An arginine projects from a helix of the target, a LAGLIDADG homing endonuclease from Coccomyxa viridis, into a cluster of aromatic side chains on the starting antibody Fv. All structures and binding effects described here are computed rather than measured.

Target sequence, possibly a single domain: MGRYQHKMDSEDIVDKLRYVAGFFDIAGDARIEKGTRLLVSIDRPLASRPNLMRIKEMFGGLVLPSTRGWCVWKVYDDDAIRFVRFIKPHTRIKRRQLEAAEGFSMPASDIRLRRAA

Starting Fv: VH: DVQLQESGPSLVKPSQTLSLTCSVTGDSVTSNQWSWIRKFPGNRLEYMGYVFQGGSTVYNPSLKSRISITRDTSKNQYYLDLNSVTTEDTATYYCANYYGPYWGQGTLVTVSA VL: DIVLTQSPATLSVTPGNSVSLSCRASQSISNSLHWYQQKSHESPRLLIKYASRLLSGIPSRFSGSGSGTDFTLSINSVETEDFGMYFCQQEYNLYTTFGGGTKLEIK

Backbone model:
């Protein structure tokens, strides 16, 4: 029956969250950009780009080149808030940073997605 | 602009599988997270589940043995399958984007012999 | 699971008066609480995200407050178009849930 597949999918998601939390603990950042937008990012060498693409599959956002030989995954606003909520229970090193980010509230007029300046 | 529309049967017999389609326009089904929600008689809402951009799913634990959410990227659609229905599954079924501003119009499905 | 308890179940009000609707969570959900309105024969309409962020196009007579476990939706000077069901929704963890709803009806 499809019941086992559904159960395995739910457990698979939790394992994926733990995987992402490991990357965030090592190389992640969550901050308020220009006082108006929550930004979550993870900076990695180009060899790790496939790992960042996997994170994008779960949380949206963009994978972009950064400095030479490096790439970054970035997500803003609703996607960033969801990242913080879902990842925080699985973090060990940067949990307090995520707790601080969790408390951020954007003005209602800024609900639209805004690009980083 | 994003638009969602549910389609499928309005009547399903007990013990059968309820199958619904959500057609998405204005966005790609692989570019966002998509949900199924239902409203029972008596105005109670239940979040049934959702699918991530990569195809992984999260299901309401009360439905976990019976629910499946899948996608067809070529048709830009996602689907609800609810197995072994009973009259208690009679509800209006909605598709929606995960973050909530975009909802379909809803489709009433009656489970009756 | 996170249970959201909405009160009162029904609230009768004369248009022009103000009301407050309560949503209480069984555990702290920080500000991960959203408010929906649903009128008869319509789909749910998102009013407020993250406890207090009013969506674009929603009248300013709507406001939300609260954090942790206690949340309030306030409607200042209720208009006839405001009658219907109001639901809170939490998005704190993987298993998002709705409250039982408050029916706002004319007195």
């Amino acid at each position: 029956m499809g019941r086992y597949q559904h159960k395995m999918d739910s457990e698979d998601i939790v394992d994926k969250l733990r995987y992402v939390a490991g990357f965030f603990d090592i190389a992640g950042d969550a901050r308020i950009e220009k006082g108006t937008r929550l930004l979550v990012s993870i900076d990695r060498p180009l060899a790790s780009r496939p790992n960042l693409m996997r994170i994008k599959e779960m949380f949206g956002g963009l994978v972009l080149p950064s400095t030479r030989g490096w790439c970054v995954w970035k997500v803003y606003d609703d996607d960033a808030i969801r990242f913080v909520r879902f990842i925080k229970p699985h973090t060990r090193i940067k949990r307090r940073q995520l707790e601080a980010a969790e408390g951020f509230s954007m003005p209602a007029s800024d609900i639209r997605l805004r690009r980083a300046a | 602009d994003v638009q969602l529309q549910e389609s499928g049967p309005s009547l399903v017999k007990p013990s059968q599988t309820l199958s619904l389609t959500c057609s998405v326009t204005g966005d790609s089904v692989t570019s966002n997270q998509w949900s199924w929600i239902r409203k029972f008689p008596g105005n109670r809402l239940e979040y049934m589940g959702y699918v991530f951009q990569g195809g992984s799913t999260v299901y309401n634990p009360s439905l976990k043995s019976r629910i499946s959410i899948t996608r067809d990227t070529s048709k830009n659609q996602y689907y609800l399958d609810l197995n072994s229905v009973t009259t208690e599954d009679t509800a209006t079924y909605y598709c929606a984007n995960y973050y909530g501003p975009y909802w379909g119009q809803g489709t009433l499905v009656t489970v009756s012999a | 699971d996170i249970v959201l308890t909405q009160s009162p179940a029904t609230l009768s009000v004369t248009p022009g008066n103000s009301v407050s609707l309560s949503c209480r969570a069984s555990q702290s959900i920080s500000n991960s609480l959203h408010w929906y309105q649903q009128k008869s024969h319509e789909s749910p309409r998102l009013l407020i995200k993250y406890a207090s962020r009013l969506l674009s196009g929603i009248p300013s007579r709507f406001s939300g407050s609260g954090s942790g476990t206690d949340f309030t939706l306030s409607i200042n000077s209720v208009e006839t178009e405001d009658f219907g069901m109001y639901f809170c929704q939490q998005e704190y963890n993987l298993y998002t849930t709705f409250g039982g709803g408050t029916k706002l009806e004319i007195k």

Numbering is sequential along each chain, not by an antibody scheme. Binder residues carry the prefix VH or VL, and unprefixed residues belong to the target. Each variant is made from the parent, the best design up to that point.

The arginine, Arg82, hydrogen-bonds to VH Gln33 and VH Tyr99 and lies against VH Phe52 and VH Tyr98. Nearby, Ile13, Leu17, Met58 and Phe86 form a hydrophobic patch. CDR-H2 meets the backbone at Glu57 and Gly60, while VL engages Asp78 and Arg85.

Predicted binding drops sharply with VH Y50R/VL L94N. In the parent, VL Leu94 rests against Ile13, Leu17 and Phe86, while VH Tyr50 only grazes Phe86. The variant cannot be placed reliably on the target. Polar and charged groups probably suit this hydrophobic patch poorly, although the two effects cannot be separated.

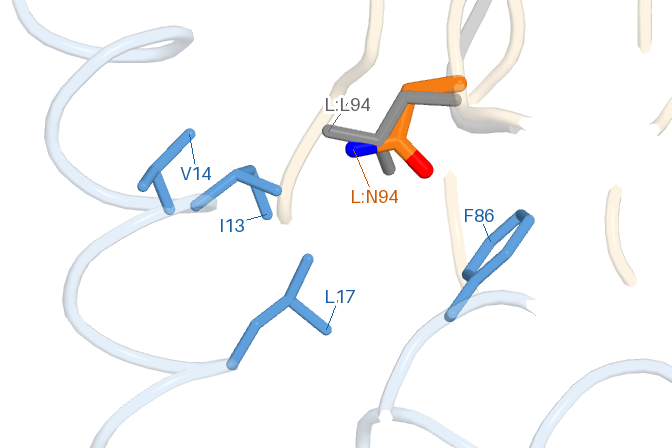
VL L94N is overlaid on the parent's pose, with the old side chain in gray, the new one in orange and target Ile13, Val14, Leu17 and Phe86 in blue. In every panel, a dashed line is a polar contact in that particular model; the description keeps to bonds found in a majority of the models.

Introduced into the parent, VL Y92M/L94F severely impairs modelled binding. VL Tyr92 originally lies along Arg85 and hydrogen-bonds to Lys88, and methionine has neither its ring nor its hydroxyl. Phenylalanine keeps VL position 94 hydrophobic but changes its shape. No dependable pose emerges to show which matters.

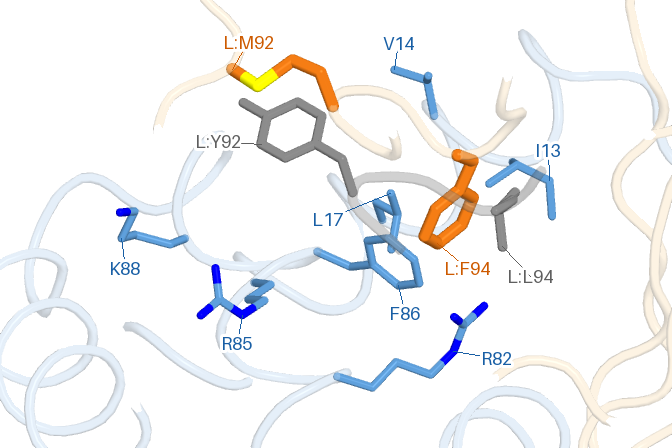
VL Y92M/L94F is shown with Ile13, Val14, Leu17, Arg82, Arg85, Phe86 and Lys88.

For VL S32T/L94F, predicted affinity is far worse, and the pose is again uncertain. Threonine adds a methyl group where VL Ser32 hydrogen-bonds to Arg85. Since both variants containing VL Phe94 fare badly, the ring may fit the leucine's site poorly, but it is never tested alone.

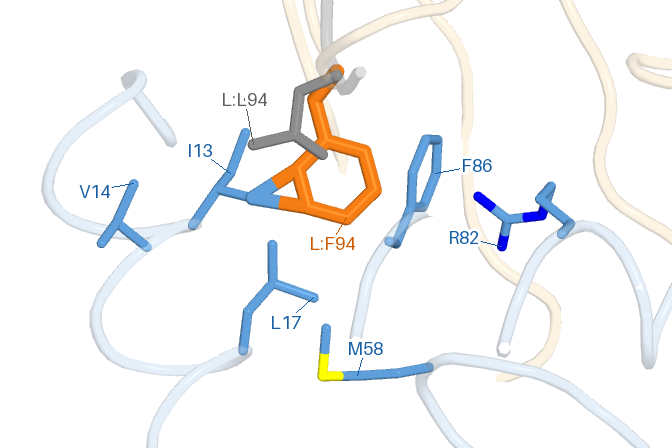
VL L94F is shown with Ile13, Val14, Leu17, Met58, Arg82 and Phe86.

Computed binding falls with VH S56T/Y99W. VH Thr56 touches Lys16 without the serine's hydrogen bond. VH Trp99 stays against Arg82 but gives up the tyrosine's contact with Asp78 and its hydrogen bonds to Asp79 and Arg82. VL Tyr50 also loses its bond to Asp78. These polar losses apparently outweigh a new bond from VH Gln33 to the Met58 backbone.

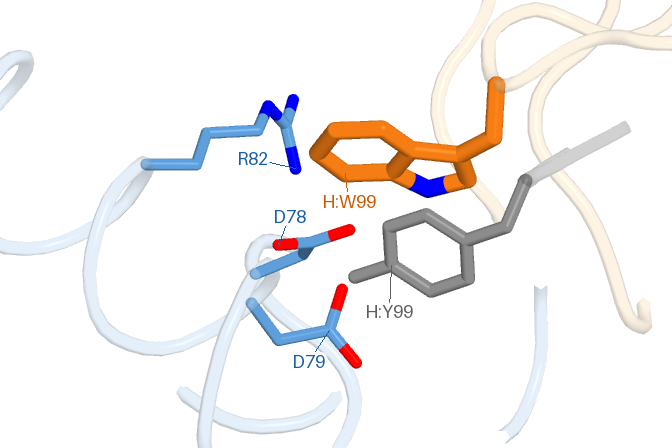
VH Y99W is shown with Asp78, Asp79 and Arg82.

On its own, VL Y92L greatly weakens predicted binding and leaves no reliable pose. Here the loss can be assigned to a single position. Leucine probably cannot reproduce the flat face that tyrosine offers Arg85, and it has no hydroxyl for the charged residues nearby.

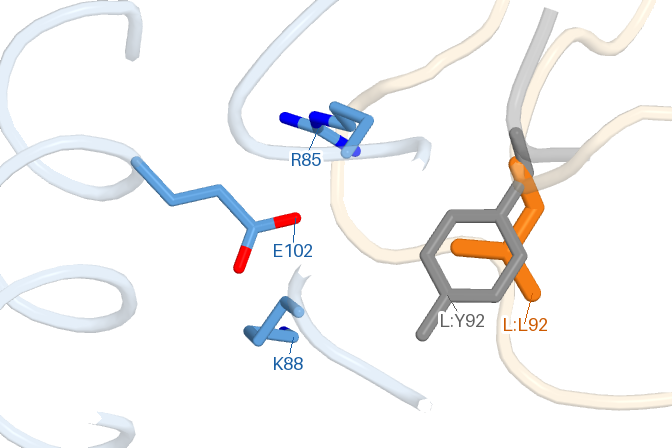
VL Y92L is shown with Arg85, Lys88 and Glu102.

With VH Q53F/P101T, expected affinity improves, and this variant becomes the parent. VH Gln53 hydrogen-bonds to the Gly60 backbone, whereas VH Phe53 lies over Phe59 and Gly60 and forms a main-chain hydrogen bond with Glu57. VH position 101 makes no persistent contact before or after. VL Arg53 gains contact with Pro107, while VH Tyr99 loses its bond to Arg82 and VL Tyr92 its contacts with Arg85 and Lys88. The new ring is a plausible source of the gain, but an indirect effect of removing proline is also possible.

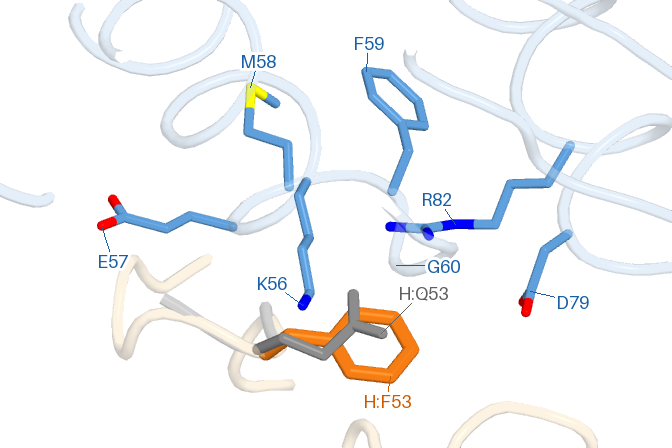
VH Q53F is shown with Lys56, Glu57, Met58, Phe59 and Gly60.

Modelled binding drops steeply with VH Y98Q/VL Y95W. The VH Tyr98 ring against Arg82 gives way to a glutamine that only brushes Asp79 and Arg82, and VL Trp95 loses the tyrosine's faint contact with Ser10. The Fv shifts, touching Gly2, Gln5 and Met8 and losing the bond from VH Ser56 to Lys16. Reduced aromatic cover of Arg82 may contribute, though neither substitution is isolated.

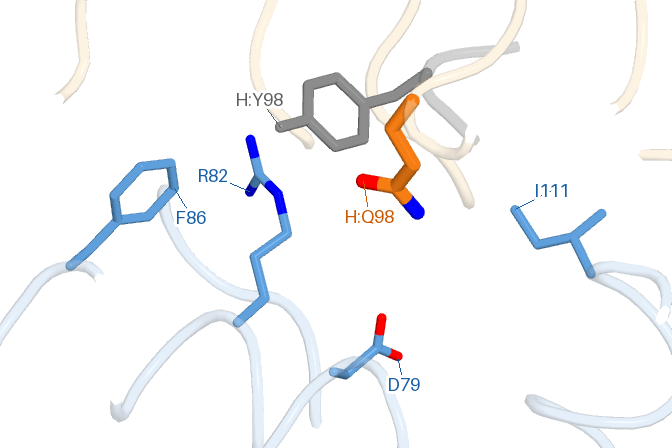
VH Y98Q is shown with Asp79, Arg82, Phe86 and Ile111.

Placed in the parent, VL N93Y strengthens predicted binding and is carried forward. The asparagine scarcely reaches Phe86. In a shifted pose, the tyrosine sits against Leu17 and Phe86 and hydrogen-bonds to His90. It appears well matched to the edge of the hydrophobic patch, where a ring can cover nonpolar surface while its hydroxyl finds a polar partner.

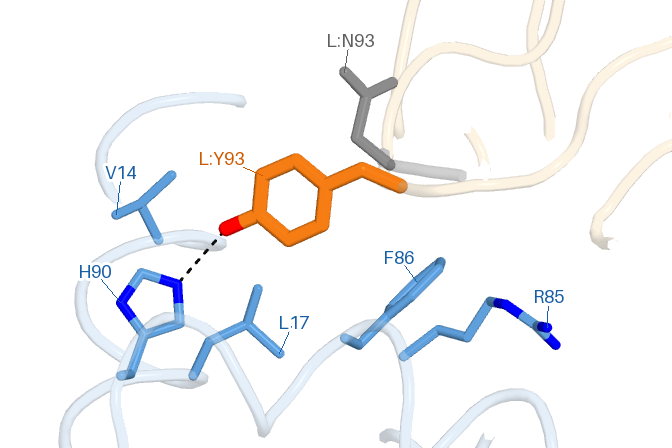
VL N93Y is shown with Val14, Leu17, Arg85, Phe86 and His90.

For VH T57H/VL S52K, computed affinity is about the same, and the parent is retained. VH His57 skims Asp9 and Ile13, much as the threonine skims Ile13, and VL position 52 has no lasting contact in either form. The pose moves, but both side chains remain peripheral.

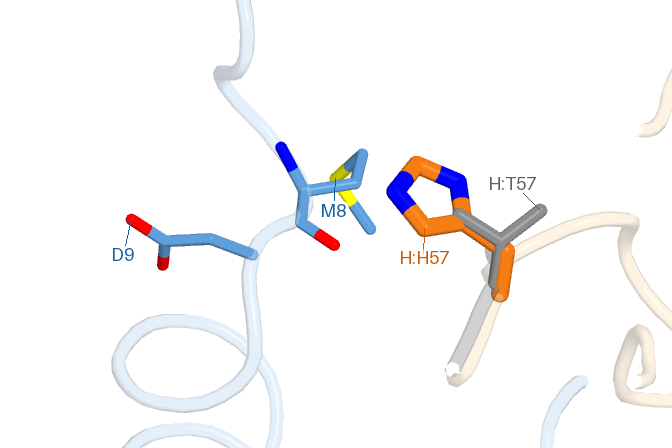
VH T57H is shown with Met8 and Asp9.

Predicted binding falls sharply with VH F52V/Y99Q. VH Phe52 spans Ile13, Met58, Arg82 and Phe86, whereas the shorter valine makes only glancing contacts. VH Tyr99 in this parent hydrogen-bonds to the backbone of Asp78 and Asp79 and to the Asp79 side chain, and glutamine hardly engages either residue. The pose shifts, and VH Phe53 loses its hold on Glu57. Both smaller side chains may leave the interface underfilled.

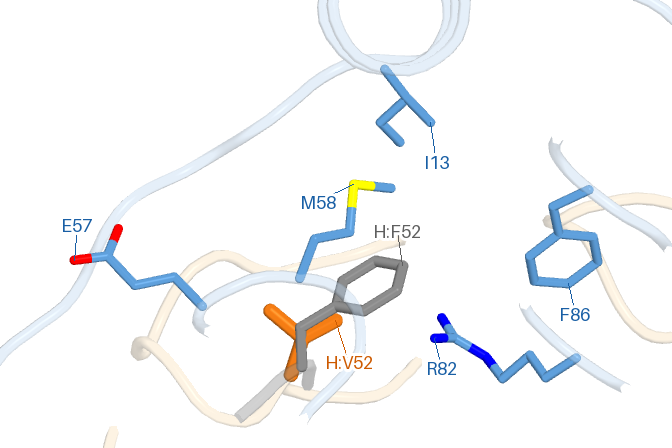
VH F52V is shown with Ile13, Glu57, Met58, Arg82 and Phe86.

The single substitution VL Y93L impairs modelled binding. Leucine only grazes Arg85 and Phe86, losing the tyrosine's close fit with Leu17 and Phe86 and its bond to His90. Contacts from VH Phe52 to Phe86 and from VH Val58 to Ile13 also lapse. Hydrophobicity alone therefore seems insufficient here, although the ring and the hydroxyl are not tested separately.

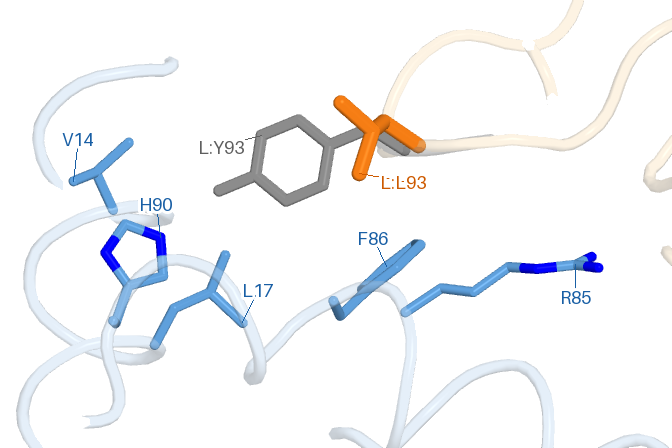
VL Y93L is shown with Val14, Leu17, Arg85, Phe86 and His90.

With VH G54K/Y98D, expected affinity is much worse, and no trustworthy pose is found. VH Gly54 makes a main-chain hydrogen bond with Glu57 that a side chain might disturb. Aspartate could in principle pair with Arg82, but nothing suggests that it makes up for the VH Tyr98 ring. Either substitution could be responsible.

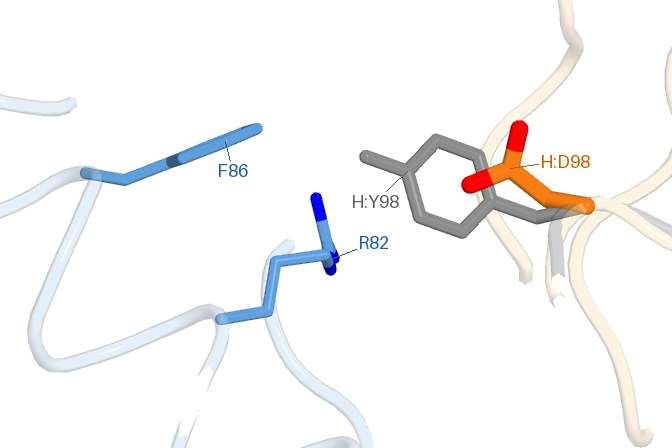
VH Y98D is overlaid on the parent's pose beside Arg82 and Phe86.

Computed binding declines with VL S30D. The serine lightly touches Arg85 and Glu102. Aspartate forms a salt bridge with Arg85 but also brings its negative charge close to Glu102. That repulsion, together with the cost of stripping water from a carboxylate, probably exceeds the benefit of the ion pair.

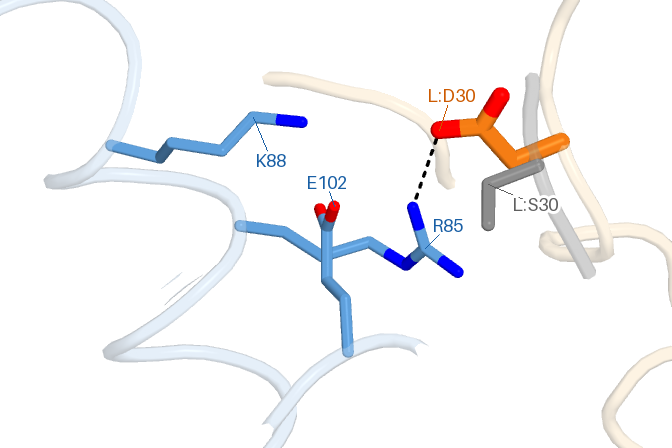
VL S30D is shown with Arg85, Lys88 and Glu102.

Introduced into the parent, VH V29I leaves predicted binding essentially unaltered and is not kept. Neither side chain is in steady contact with the target, and a new contact between VL Arg53 and Met106 brings no evident benefit.

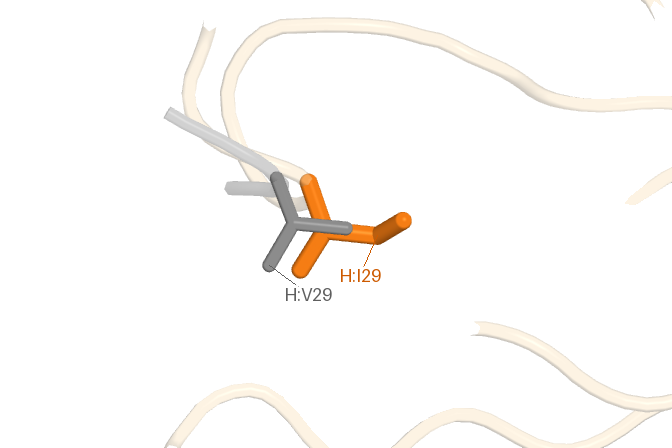
VH V29I is shown with no target residue close enough to draw.

For VH T57Q, modelled affinity is roughly maintained, and the parent stands. Glutamine, like threonine, only brushes Ile13, so its extra length appears to add nothing.

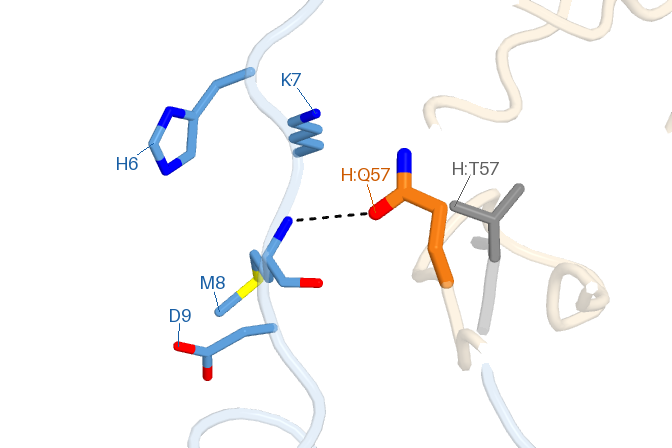
VH T57Q is shown with His6, Lys7, Met8 and Asp9.

Predicted binding drops greatly with VH G54I/Y99E. VH Ile54 contacts Lys16, Glu57 and Met58 but lacks the glycine's main-chain bond to Glu57. VH Glu99 replaces the tyrosine's hydrogen bonds with a negative charge beside Asp79. As the pose shifts, the bonds from VH Gln33 to Arg82 and from VH Phe53 to Glu57 also break. Repulsion and disrupted backbone pairing are both plausible causes.

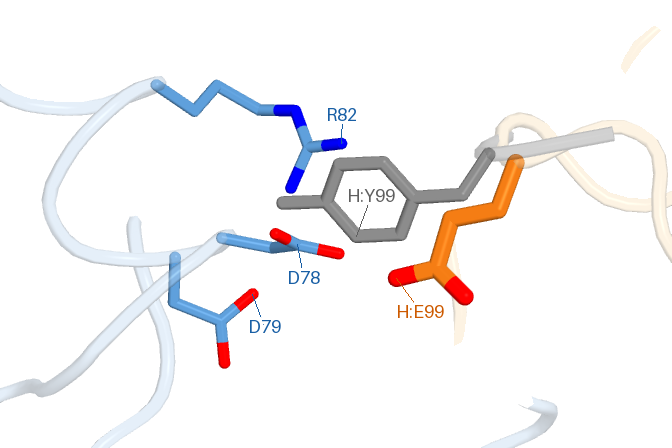
VH Y99E is shown with Asp78, Asp79 and Arg82.

Swapped into the parent, VH F52M/VL R53T boosts computed binding, and both substitutions are kept. Of the phenylalanine's partners, VH Met52 retains only Met58. VL Arg53, which forms a salt bridge with Asp78 in the parent, becomes a threonine that lightly touches Ser105, Met106, Pro107 and Ile111. VH Val58 also loses contact with Ile13. These sparser contacts do not explain the gain, and neither substitution can be credited alone.

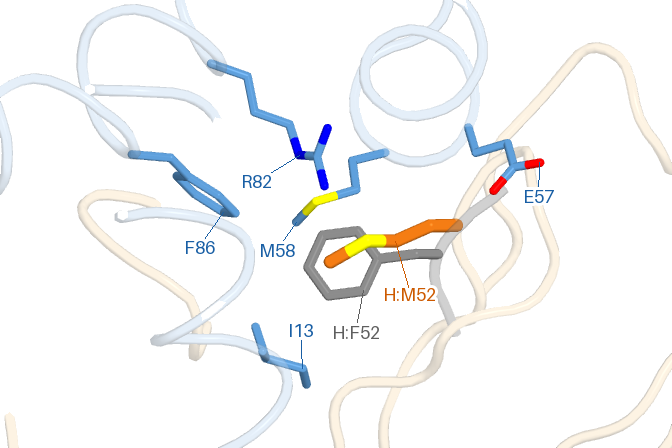
VH F52M is shown with Ile13, Glu57, Met58, Arg82 and Phe86.

With VH Y59I, expected affinity is about the same, and the substitution is not adopted. Neither residue engages the target persistently. A shifted pose adds hydrogen bonds from VH Tyr50 to Arg82 and between the backbones of VH Thr57 and Met8, without apparent advantage.

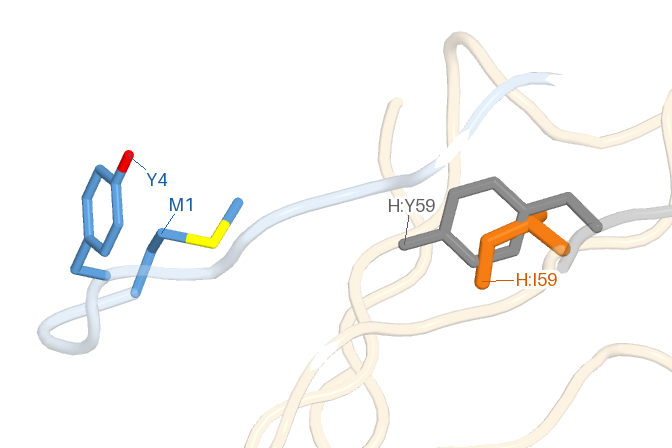
VH Y59I is shown with Met1 and Tyr4.

The best design overall carries VH F52M/Q53F/P101T and VL R53T/N93Y. Its predicted binding is far better than that of the starting Fv, and its interface is modelled with confidence.

Final Fv: VH: DVQLQESGPSLVKPSQTLSLTCSVTGDSVTSNQWSWIRKFPGNRLEYMGYVMFGGSTVYNPSLKSRISITRDTSKNQYYLDLNSVTTEDTATYYCANYYGTYWGQGTLVTVSA VL: DIVLTQSPATLSVTPGNSVSLSCRASQSISNSLHWYQQKSHESPRLLIKYASTLLSGIPSRFSGSGSGTDFTLSINSVETEDFGMYFCQQEYYLYTTFGGGTKLEIK

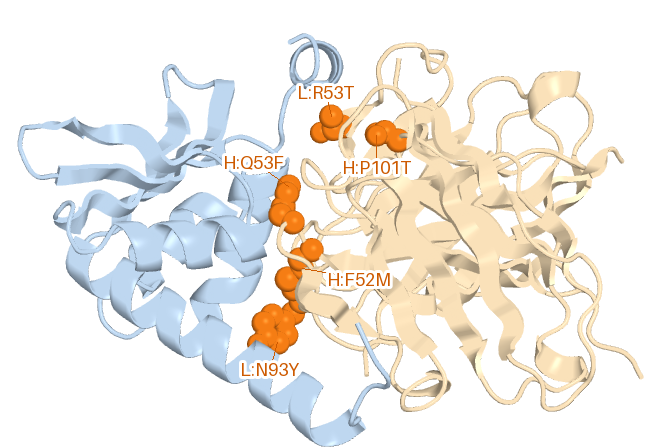
The final complex shows the target in pale blue, the binder in pale orange and the side chains that differ from the start as orange spheres.

The predictions favor a binder that meets this target's arginines with tyrosine rings and neutral hydrogen-bonding groups: VH Tyr98 and VH Gln33 at Arg82, and VL Tyr92, VL Asn31 and VL Ser32 at Arg85. The acidic pair Asp78 and Asp79 is served by VH Tyr99, with VL Tyr50 and VL Lys49 also engaging Asp78. At the hydrophobic patch, the predictions favor a tyrosine at VL position 93 that reaches His90, and retention of VL Leu94. In CDR-H2, they favor VH Met52 against Met58, VH Phe53 over Phe59 and Gly60, and VH Gly54 paired with the Glu57 backbone. The evidence is most direct for VL Tyr92 and VL Tyr93, since the other preferences rest on combined substitutions or on contacts alone.

The predictions disfavor leucine in place of either of those tyrosines, and an acidic side chain beside Glu102. Less certainly, they disfavor an acid beside Asp79, valine at VH position 52, a bulky side chain at VH position 54, and the replacements tried for VH Tyr98, VH Tyr99 and VL Leu94. The substitutions tried at peripheral VH positions 29, 57 and 59 make little predicted difference.